# Substitutions in a minibinder against a phosphotransferase family protein

The target was a phosphotransferase enzyme family protein from Paenibacillus tianmuensis.

Target sequence: MLGLHQLSVEELEPALLKTYDFTPYFYPGIEEHQDILAELLLLVTSSKLKQNKLIHGDFNLGNILDNQGKYTIIDWTNAQLGDARYDLAWSSFLIHIYNGEMLASAFRNAYLAHREFETEEMLRFEAIACLRWLLFHRTADVPRTETTIQRVNDIIIGNKYLNTTLMLV

Starting binder: PTEEERREALRELLDALREFIEEKLEENGKLSRQDIFTAAIILRFAFDVLSEDGDIPEEDIEMYKELASIVGDSHAELLDELAN

Predicted complex (target, then binder):
Amino acid sequence: MLGLHQLSVEELEPALLKTYDFTPYFYPGIEEHQDILAELLLLVTSSKLKQNKLIHGDFNLGNILDNQGKYTIIDWTNAQLGDARYDLAWSSFLIHIYNGEMLASAFRNAYLAHREFETEEMLRFEAIACLRWLLFHRTADVPRTETTIQRVNDIIIGNKYLNTTLMLV
Amino acid sequence: PTEEERREALRELLDALREFIEEKLEENGKLSRQDIFTAAIILRFAFDVLSEDGDIPEEDIEMYKELASIVGDSHAELLDELAN
């Protein structure tokens, strides 16, 4: 069974995969939130996003099959050419805010041990992921508790690429 | 990082996942939808790493299989509940 982040564009027929404009794809409605948009554009430009790896873009339970050699990604219709660093940073962010720092730290350490992901780039992609959640917090019904909010604020304070004016009340 | 350090980091992640699962099962008797989602993210990453390595210790594969089986069974139970 082959993982998404291991495939490159060179290994797949280009006509079988879609590309996307990163900002409108992951940040629908951001134009009405200029404070988030300004931060995002600075980060996206400085991070030089790549669309050279197959990504899922949105991990959810329905996209992963049962074990016994059946674990595979079952919904390739949402698969996109994108940046694997964003996909992993989004995953790390979600684990952190919903499950706490201990599990998120173990995930991040394992990721950094197995992938070339420079620390400053990881901070930038973690900030990019945080901005996505902040947009969804304003525009959608995302799961959140007081603990979730506190963890988001801790991430904002701890990441030099995030403006503290984005902190939640 | 060395090959040994990479393998140790993966093993520590899988150990952390096992502790997370055990805590949730002890507290609630089952994994919630969010617990399964979190576990699936971690297992997907672990699978990607294990698939890249041509000389994988059998112990790491067995730990992955054990955790994937528990999460898969919990997922099936959740789907059965939703199908009602």

Every structure, gain, loss and neutral result described here was computed rather than measured.

## 1. I36M+F47L

In the binder's second helix, Ile36 rested against target Leu61, while Phe47 had no steady partner. The candidate scored about level with the starting design, which remained the incumbent. In a shifted pose, Met36 lost its contact and Leu47 met target Leu4, perhaps an even trade of hydrophobic contacts.

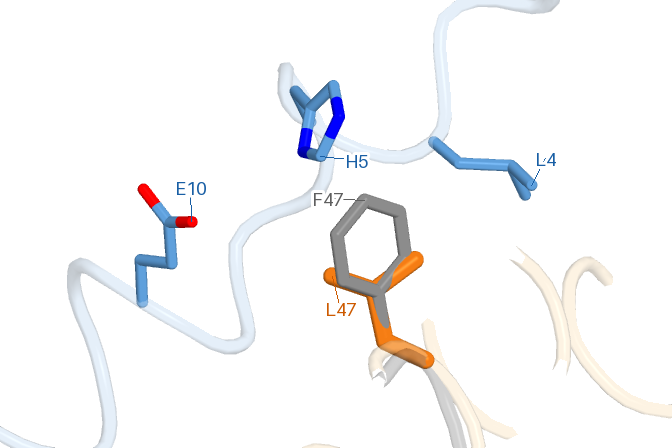
F47L near target Leu4, His5 and Glu10, with the old binder laid onto the new pose, the old side chain gray, the new one orange and target residues blue. The close-ups each come from a single predicted structure, whose polar contacts are dashed; a bond that most other predictions lack is treated as absent in the text.

## 2. F47Y+S69T+L78S

Binder Ser69, in helix 3, grazed target Tyr71; Phe47 and Leu78 made no lasting contact. The modelled interaction was essentially unchanged, and the incumbent stayed. Although the pose moved, none of the new residues engaged the target, which probably explained the tolerance.

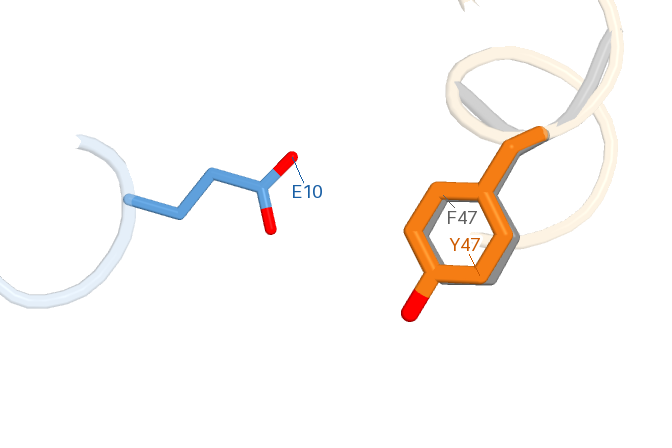
F47Y beside target Glu10, with the old binder superimposed on the new pose.

## 3. P1S+D35Q+T38N

The binder's terminal Pro1 lay against target Ala113. In helix 2, Asp35 had no steady partner, while Thr38 touched target Ile95 and hydrogen-bonded to Asn99. The substitutions were predicted to stabilize the complex, and this candidate became the incumbent.

Asn38 kept threonine's contacts and added packing against target Leu94 and a hydrogen bond to its backbone. Gln35 bonded to the backbone of target Tyr98 and touched Asn99. Side-chain amides can satisfy exposed carbonyls near a helix end, a plausible source of the gain, though no substitution was tested alone. Meanwhile, Ser1 made no steady contact, the pose shifted, and binder Glu52 lost its salt bridge to target Arg115.

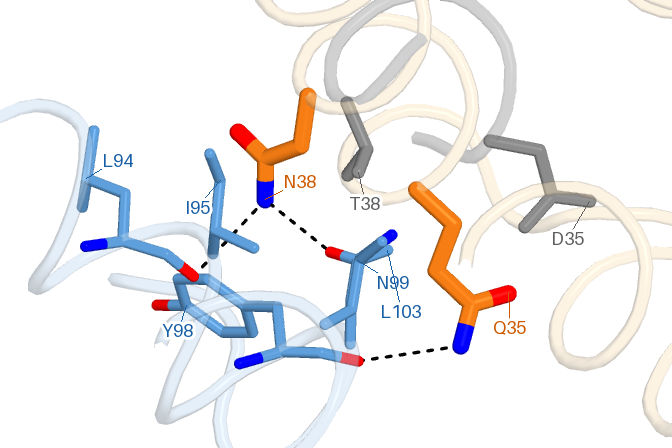
T38N and D35Q with target Leu94, Ile95, Tyr98 and Asn99.

## 4. R6S+F45Y+E52Y

Binder Arg6, in helix 1, lay along target Ala113 and His114. In helix 2, Phe45 nestled among target Leu2, Phe107, Ala110 and Tyr111, and Glu52 brushed target Leu2 and Gln6. The candidate scored far below the incumbent and was dropped.

Yet Tyr45 retained the packing and hydrogen-bonded to target His114 and the backbones of Ala110 and Tyr111, while Ser6 bonded to the backbone of target Ala113. Tyr52 only grazed the target, and binder Asp48 lost its bond to target Gly3. Burying a hydroxyl or removing arginine's long chain may have cost more than the new bonds repaid.

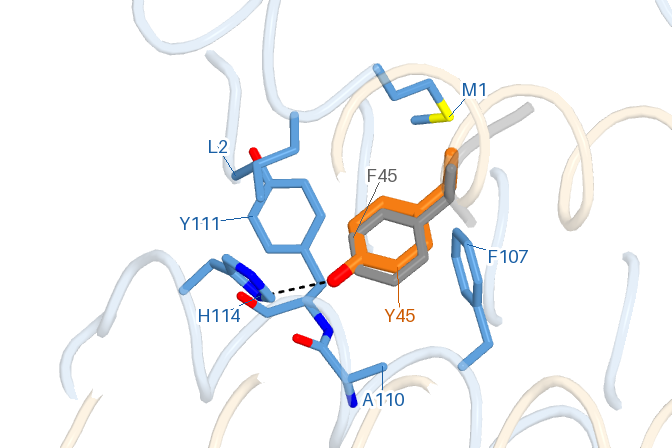
F45Y among target Leu2, Phe107, Ala110, Tyr111 and His114.

## 5. L13G+D48F

Binder Leu13, in helix 1, covered target Ala106, Phe107 and Ala110, while Asp48 hydrogen-bonded to the backbone of target Met1, Leu2 and Gly3. The predicted loss was large, and the incumbent stood. The candidate could not be placed reliably, so its contacts were unknown. Glycine probably removed hydrophobic packing and loosened the helix, and a phenylalanine side chain cannot replace aspartate's hydrogen bonds; either could have been responsible.

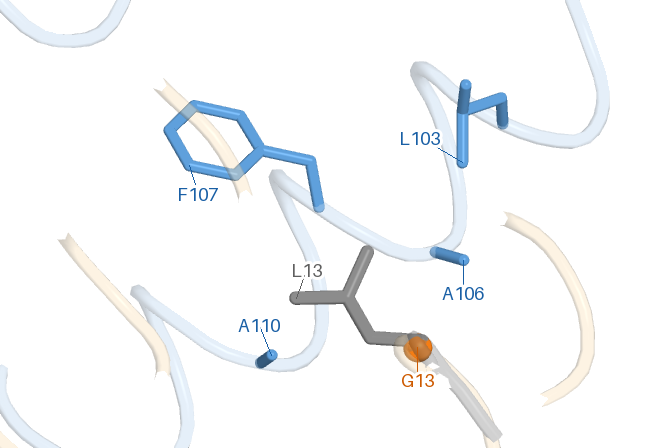
L13G facing target Ala106, Phe107 and Ala110, with the variant laid onto the earlier design's pose.

## 6. F37P+R44A

In binder helix 2, Phe37 contacted target Phe59, Asn60 and Leu61, and Arg44 bonded to the backbone of target Thr72. The predicted effect was neutral, so neither substitution was kept. Pro37 touched only Leu61, and Ala44 had no steady partner. The contacts did not explain why so much could be given up.

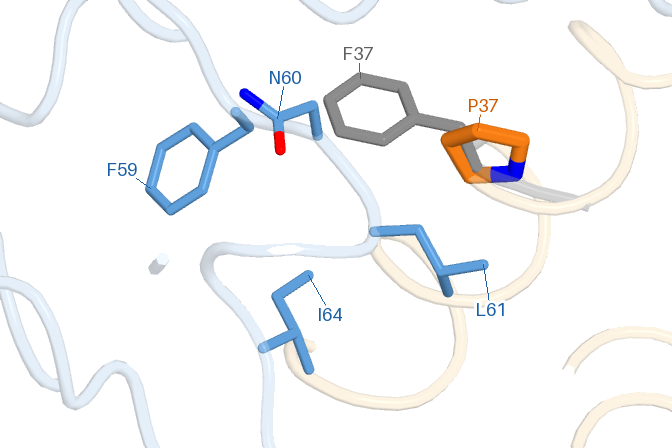
F37P beside target Phe59, Asn60 and Leu61.

## 7. E12R+R44T

Binder Glu12, in helix 1, skimmed target Ala106, and Arg44 held its bond to target Thr72. This candidate roughly tied with the incumbent and did not replace it. Arg12 remained peripheral, which likely made the charge reversal harmless. Thr44 preserved the backbone bond and added packing against target Ile74, without evident benefit.

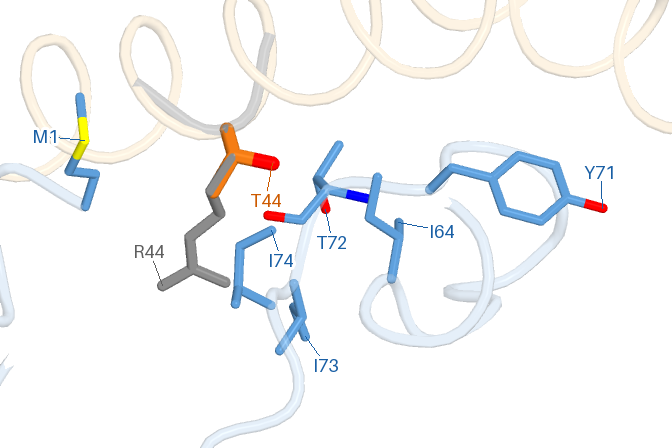
R44T near target Tyr71, Thr72 and Ile74.

## 8. E12P+A16K

Binder Glu12 and Ala16 both lightly touched target Ala106, with Ala16 also reaching target Leu103. The modelled interaction got weaker, and the pair was discarded. Lys16 settled against Ala106, but the pose moved and binder Phe37 left target Phe59, Asn60 and Leu61. Since candidate 6 had tolerated losing much of that packing, a likelier cause was proline distorting helix 1, though lysine could have contributed.

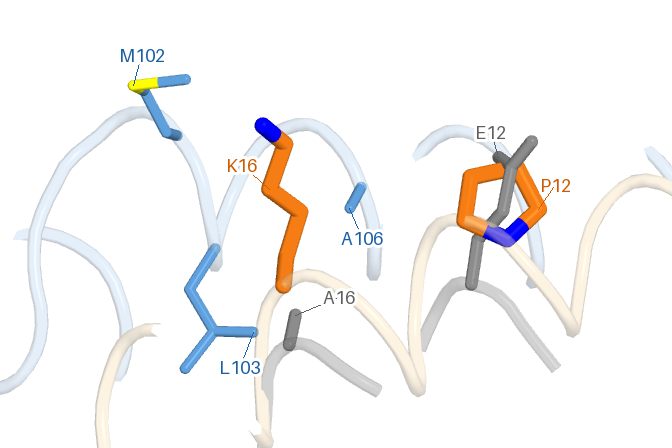
A16K and E12P opposite target Met102, Leu103 and Ala106.

## 9. Q34M+I41T

On binder helix 2, Gln34 lay against target Tyr98 and Ile41 against target Phe59. The result was a predicted gain, making this the new incumbent. Met34 reached both Tyr98 and target Pro143, while Thr41 kept the Phe59 contact. The pose shifted and shed some contacts, including that of binder Phe45 with target Leu2. Flexible, nonpolar methionine plausibly suited the two rings better than glutamine had, but its effect was not separated from threonine's.

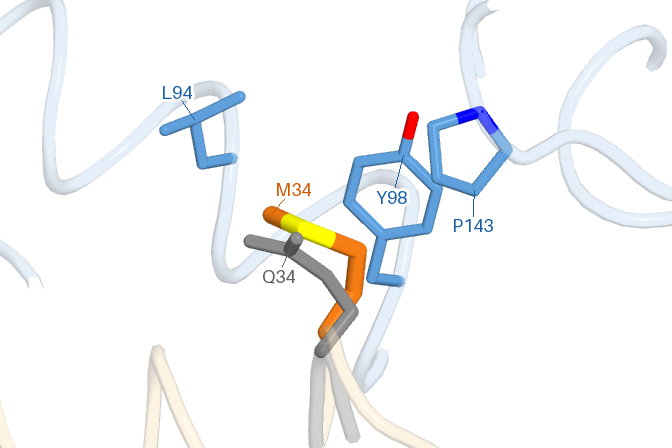
Q34M with target Leu94, Tyr98 and Pro143.

## 10. A9S+E52A

Binder Ala9 sat against target Ala110, and Glu52 now hydrogen-bonded to target His114. Predicted stability hardly changed, leaving the incumbent in place. Ser9 kept the contact, whereas Ala52 lost the bond. In the altered pose, binder Met34 met target Leu61 and binder Ile42 met target Phe107, possibly compensating.

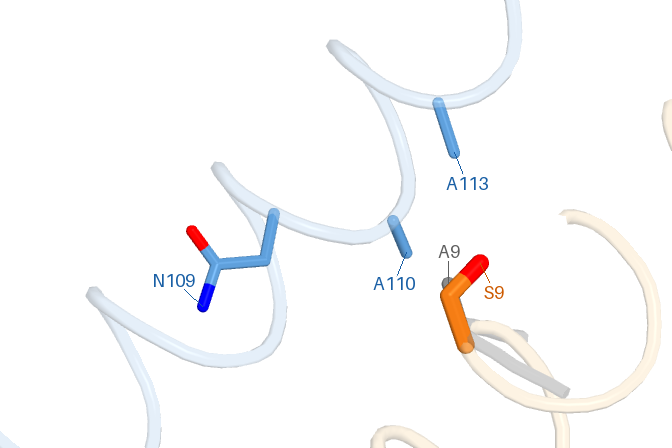
A9S near target Asn109, Ala110 and Ala113.

## 11. F37E+F47Y

Binder Phe37 touched target Phe59 and Asn60, while Phe47 still lacked a partner. The candidate scored alongside the incumbent and was not adopted. Neither new residue made steady contact. Together with candidate 6, this suggested that the ring at position 37 contributed little.

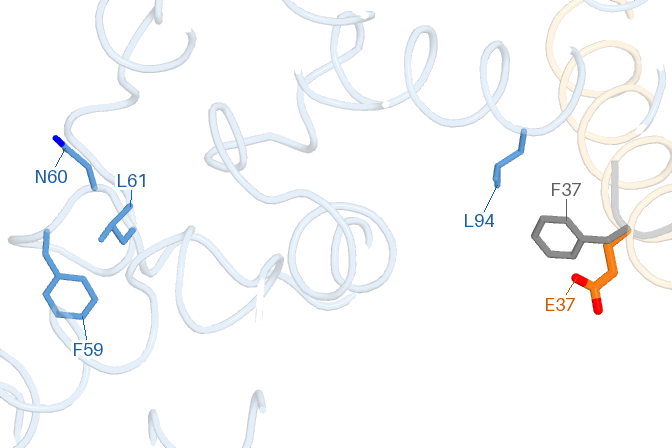
F37E beside target Phe59, Asn60, Leu61 and Leu94.

## 12. S1W+F20Y

In the incumbent, Ser1 hydrogen-bonded to the backbone of target Ala113 and, through its own backbone, to target Glu116. Binder Phe20, in helix 1, contacted target Asn99 and Leu103. The pair was predicted to destabilize the complex and was set aside.

Trp1 lay against target Leu112 and Ala113 without serine's bonds. Tyr20 kept its partners, but binder Gln35 lost its hold on target Tyr98 and Asn99. These polar losses may have outweighed gains elsewhere, including a restored salt bridge from binder Glu52 to target Arg115.

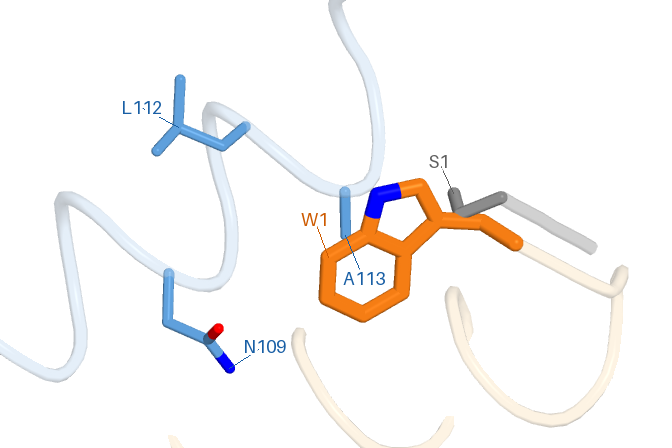
S1W near target Leu112 and Ala113, with the old binder overlaid on the new pose.

## 13. S1K+L17M+N38G

Binder Ser1 bonded to target Ala113 and Glu116, Leu17 rested on target Leu103, and Asn38 engaged target Leu94, Ile95 and Asn99. The candidate scored below the incumbent, which was retained. Lys1 touched Ala113 without hydrogen bonds, Met17 only grazed Leu103, and Gly38 scarcely reached Ile95 and Asn99. Binder Gln35 also lost its bond to target Tyr98. Dismantling the amide network was a likely cause, although all three positions had lost interactions.

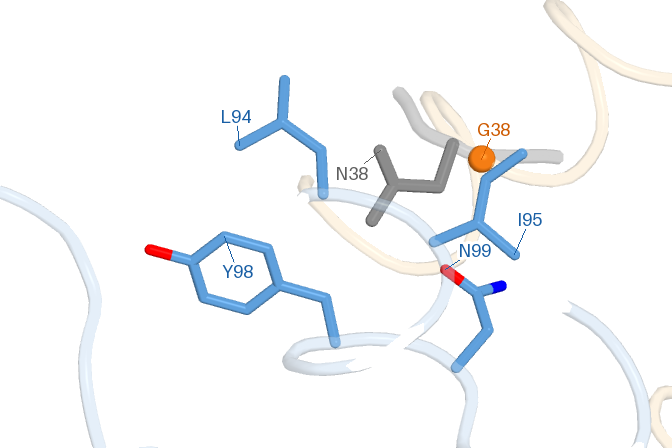
N38G with target Leu94, Ile95, Tyr98 and Asn99.

## 14. A16S+S69T

Binder Ala16 brushed target Leu103 and Ala106, and Ser69 had no lasting contact. Neither a gain nor a loss was predicted, so the incumbent stayed. Ser16 remained marginal and Thr69 unengaged; such modest changes outside the interface core probably had little to disturb.

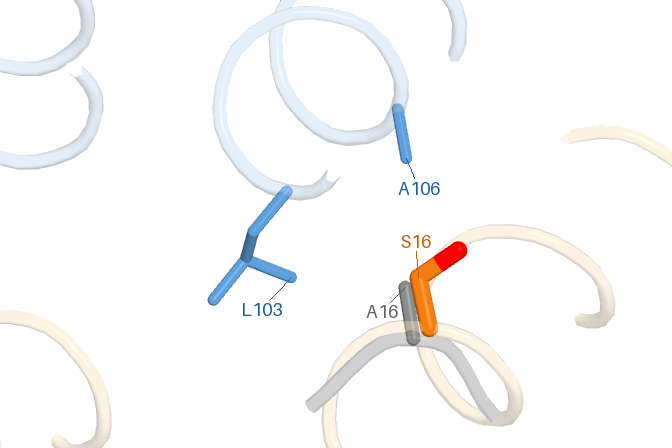
A16S opposite target Leu103 and Ala106.

## 15. R33K+A68L

Neither binder Arg33, in helix 2, nor Ala68, in helix 3, steadily touched the target. The modelled interaction was about as strong as before, and the substitutions were not kept. After a shift in pose, Lys33 skimmed target Leu61 and Leu68 target Tyr71, apparently too lightly to matter.

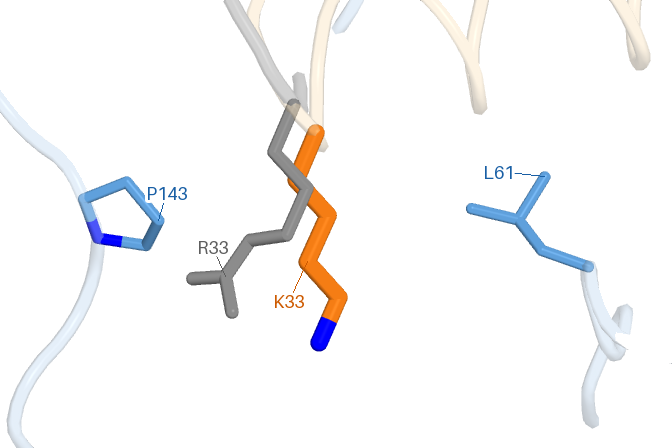
R33K near target Leu61 and Pro143.

## The final design and what the predictions favored

The best design was candidate 9, carrying P1S+Q34M+D35Q+T38N+I41T. It scored far above the start, with a confidently predicted interface.

Final binder: STEEERREALRELLDALREFIEEKLEENGKLSRMQIFNAATILRFAFDVLSEDGDIPEEDIEMYKELASIVGDSHAELLDELAN

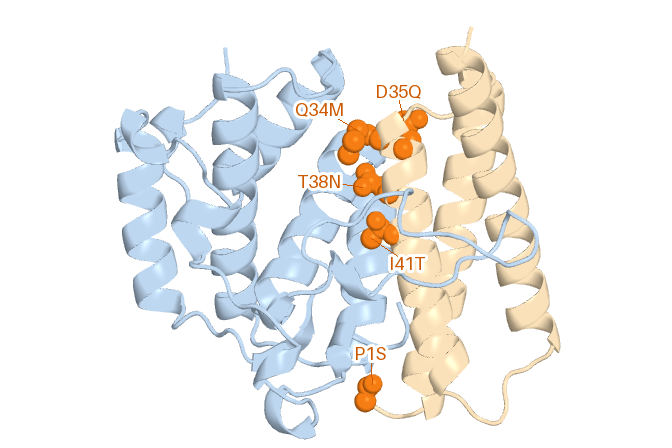
The final complex, with the target pale blue, the binder pale orange and side chains that differ from the start as orange spheres.

The predictions favored a hydrophobic binder face, formed by Leu13, Leu17, Phe20, Ile42 and Phe45, against target Ile95 and the helix from Leu103 to Tyr111. Beside it, they favored amides at binder positions 35 and 38, bonding to target Asn99 and the backbones of Tyr98 and Leu94. They also preferred Met34, against target Tyr98 and Pro143, paired with Thr41 on target Phe59, and a small, hydrogen-bonding Ser1 near target Ala113. All these preferences were inferred from combined substitutions.

Binder positions 37, 44, 47 and 69 tolerated the replacements tried. The changes to avoid, judging from predicted losses, were glycine at 13 or 38, proline at 12, bulky residues at 1, and the combinations that put tyrosine at 45 or phenylalanine at 48. Extra hydrogen bonds alone did not ensure a predicted gain.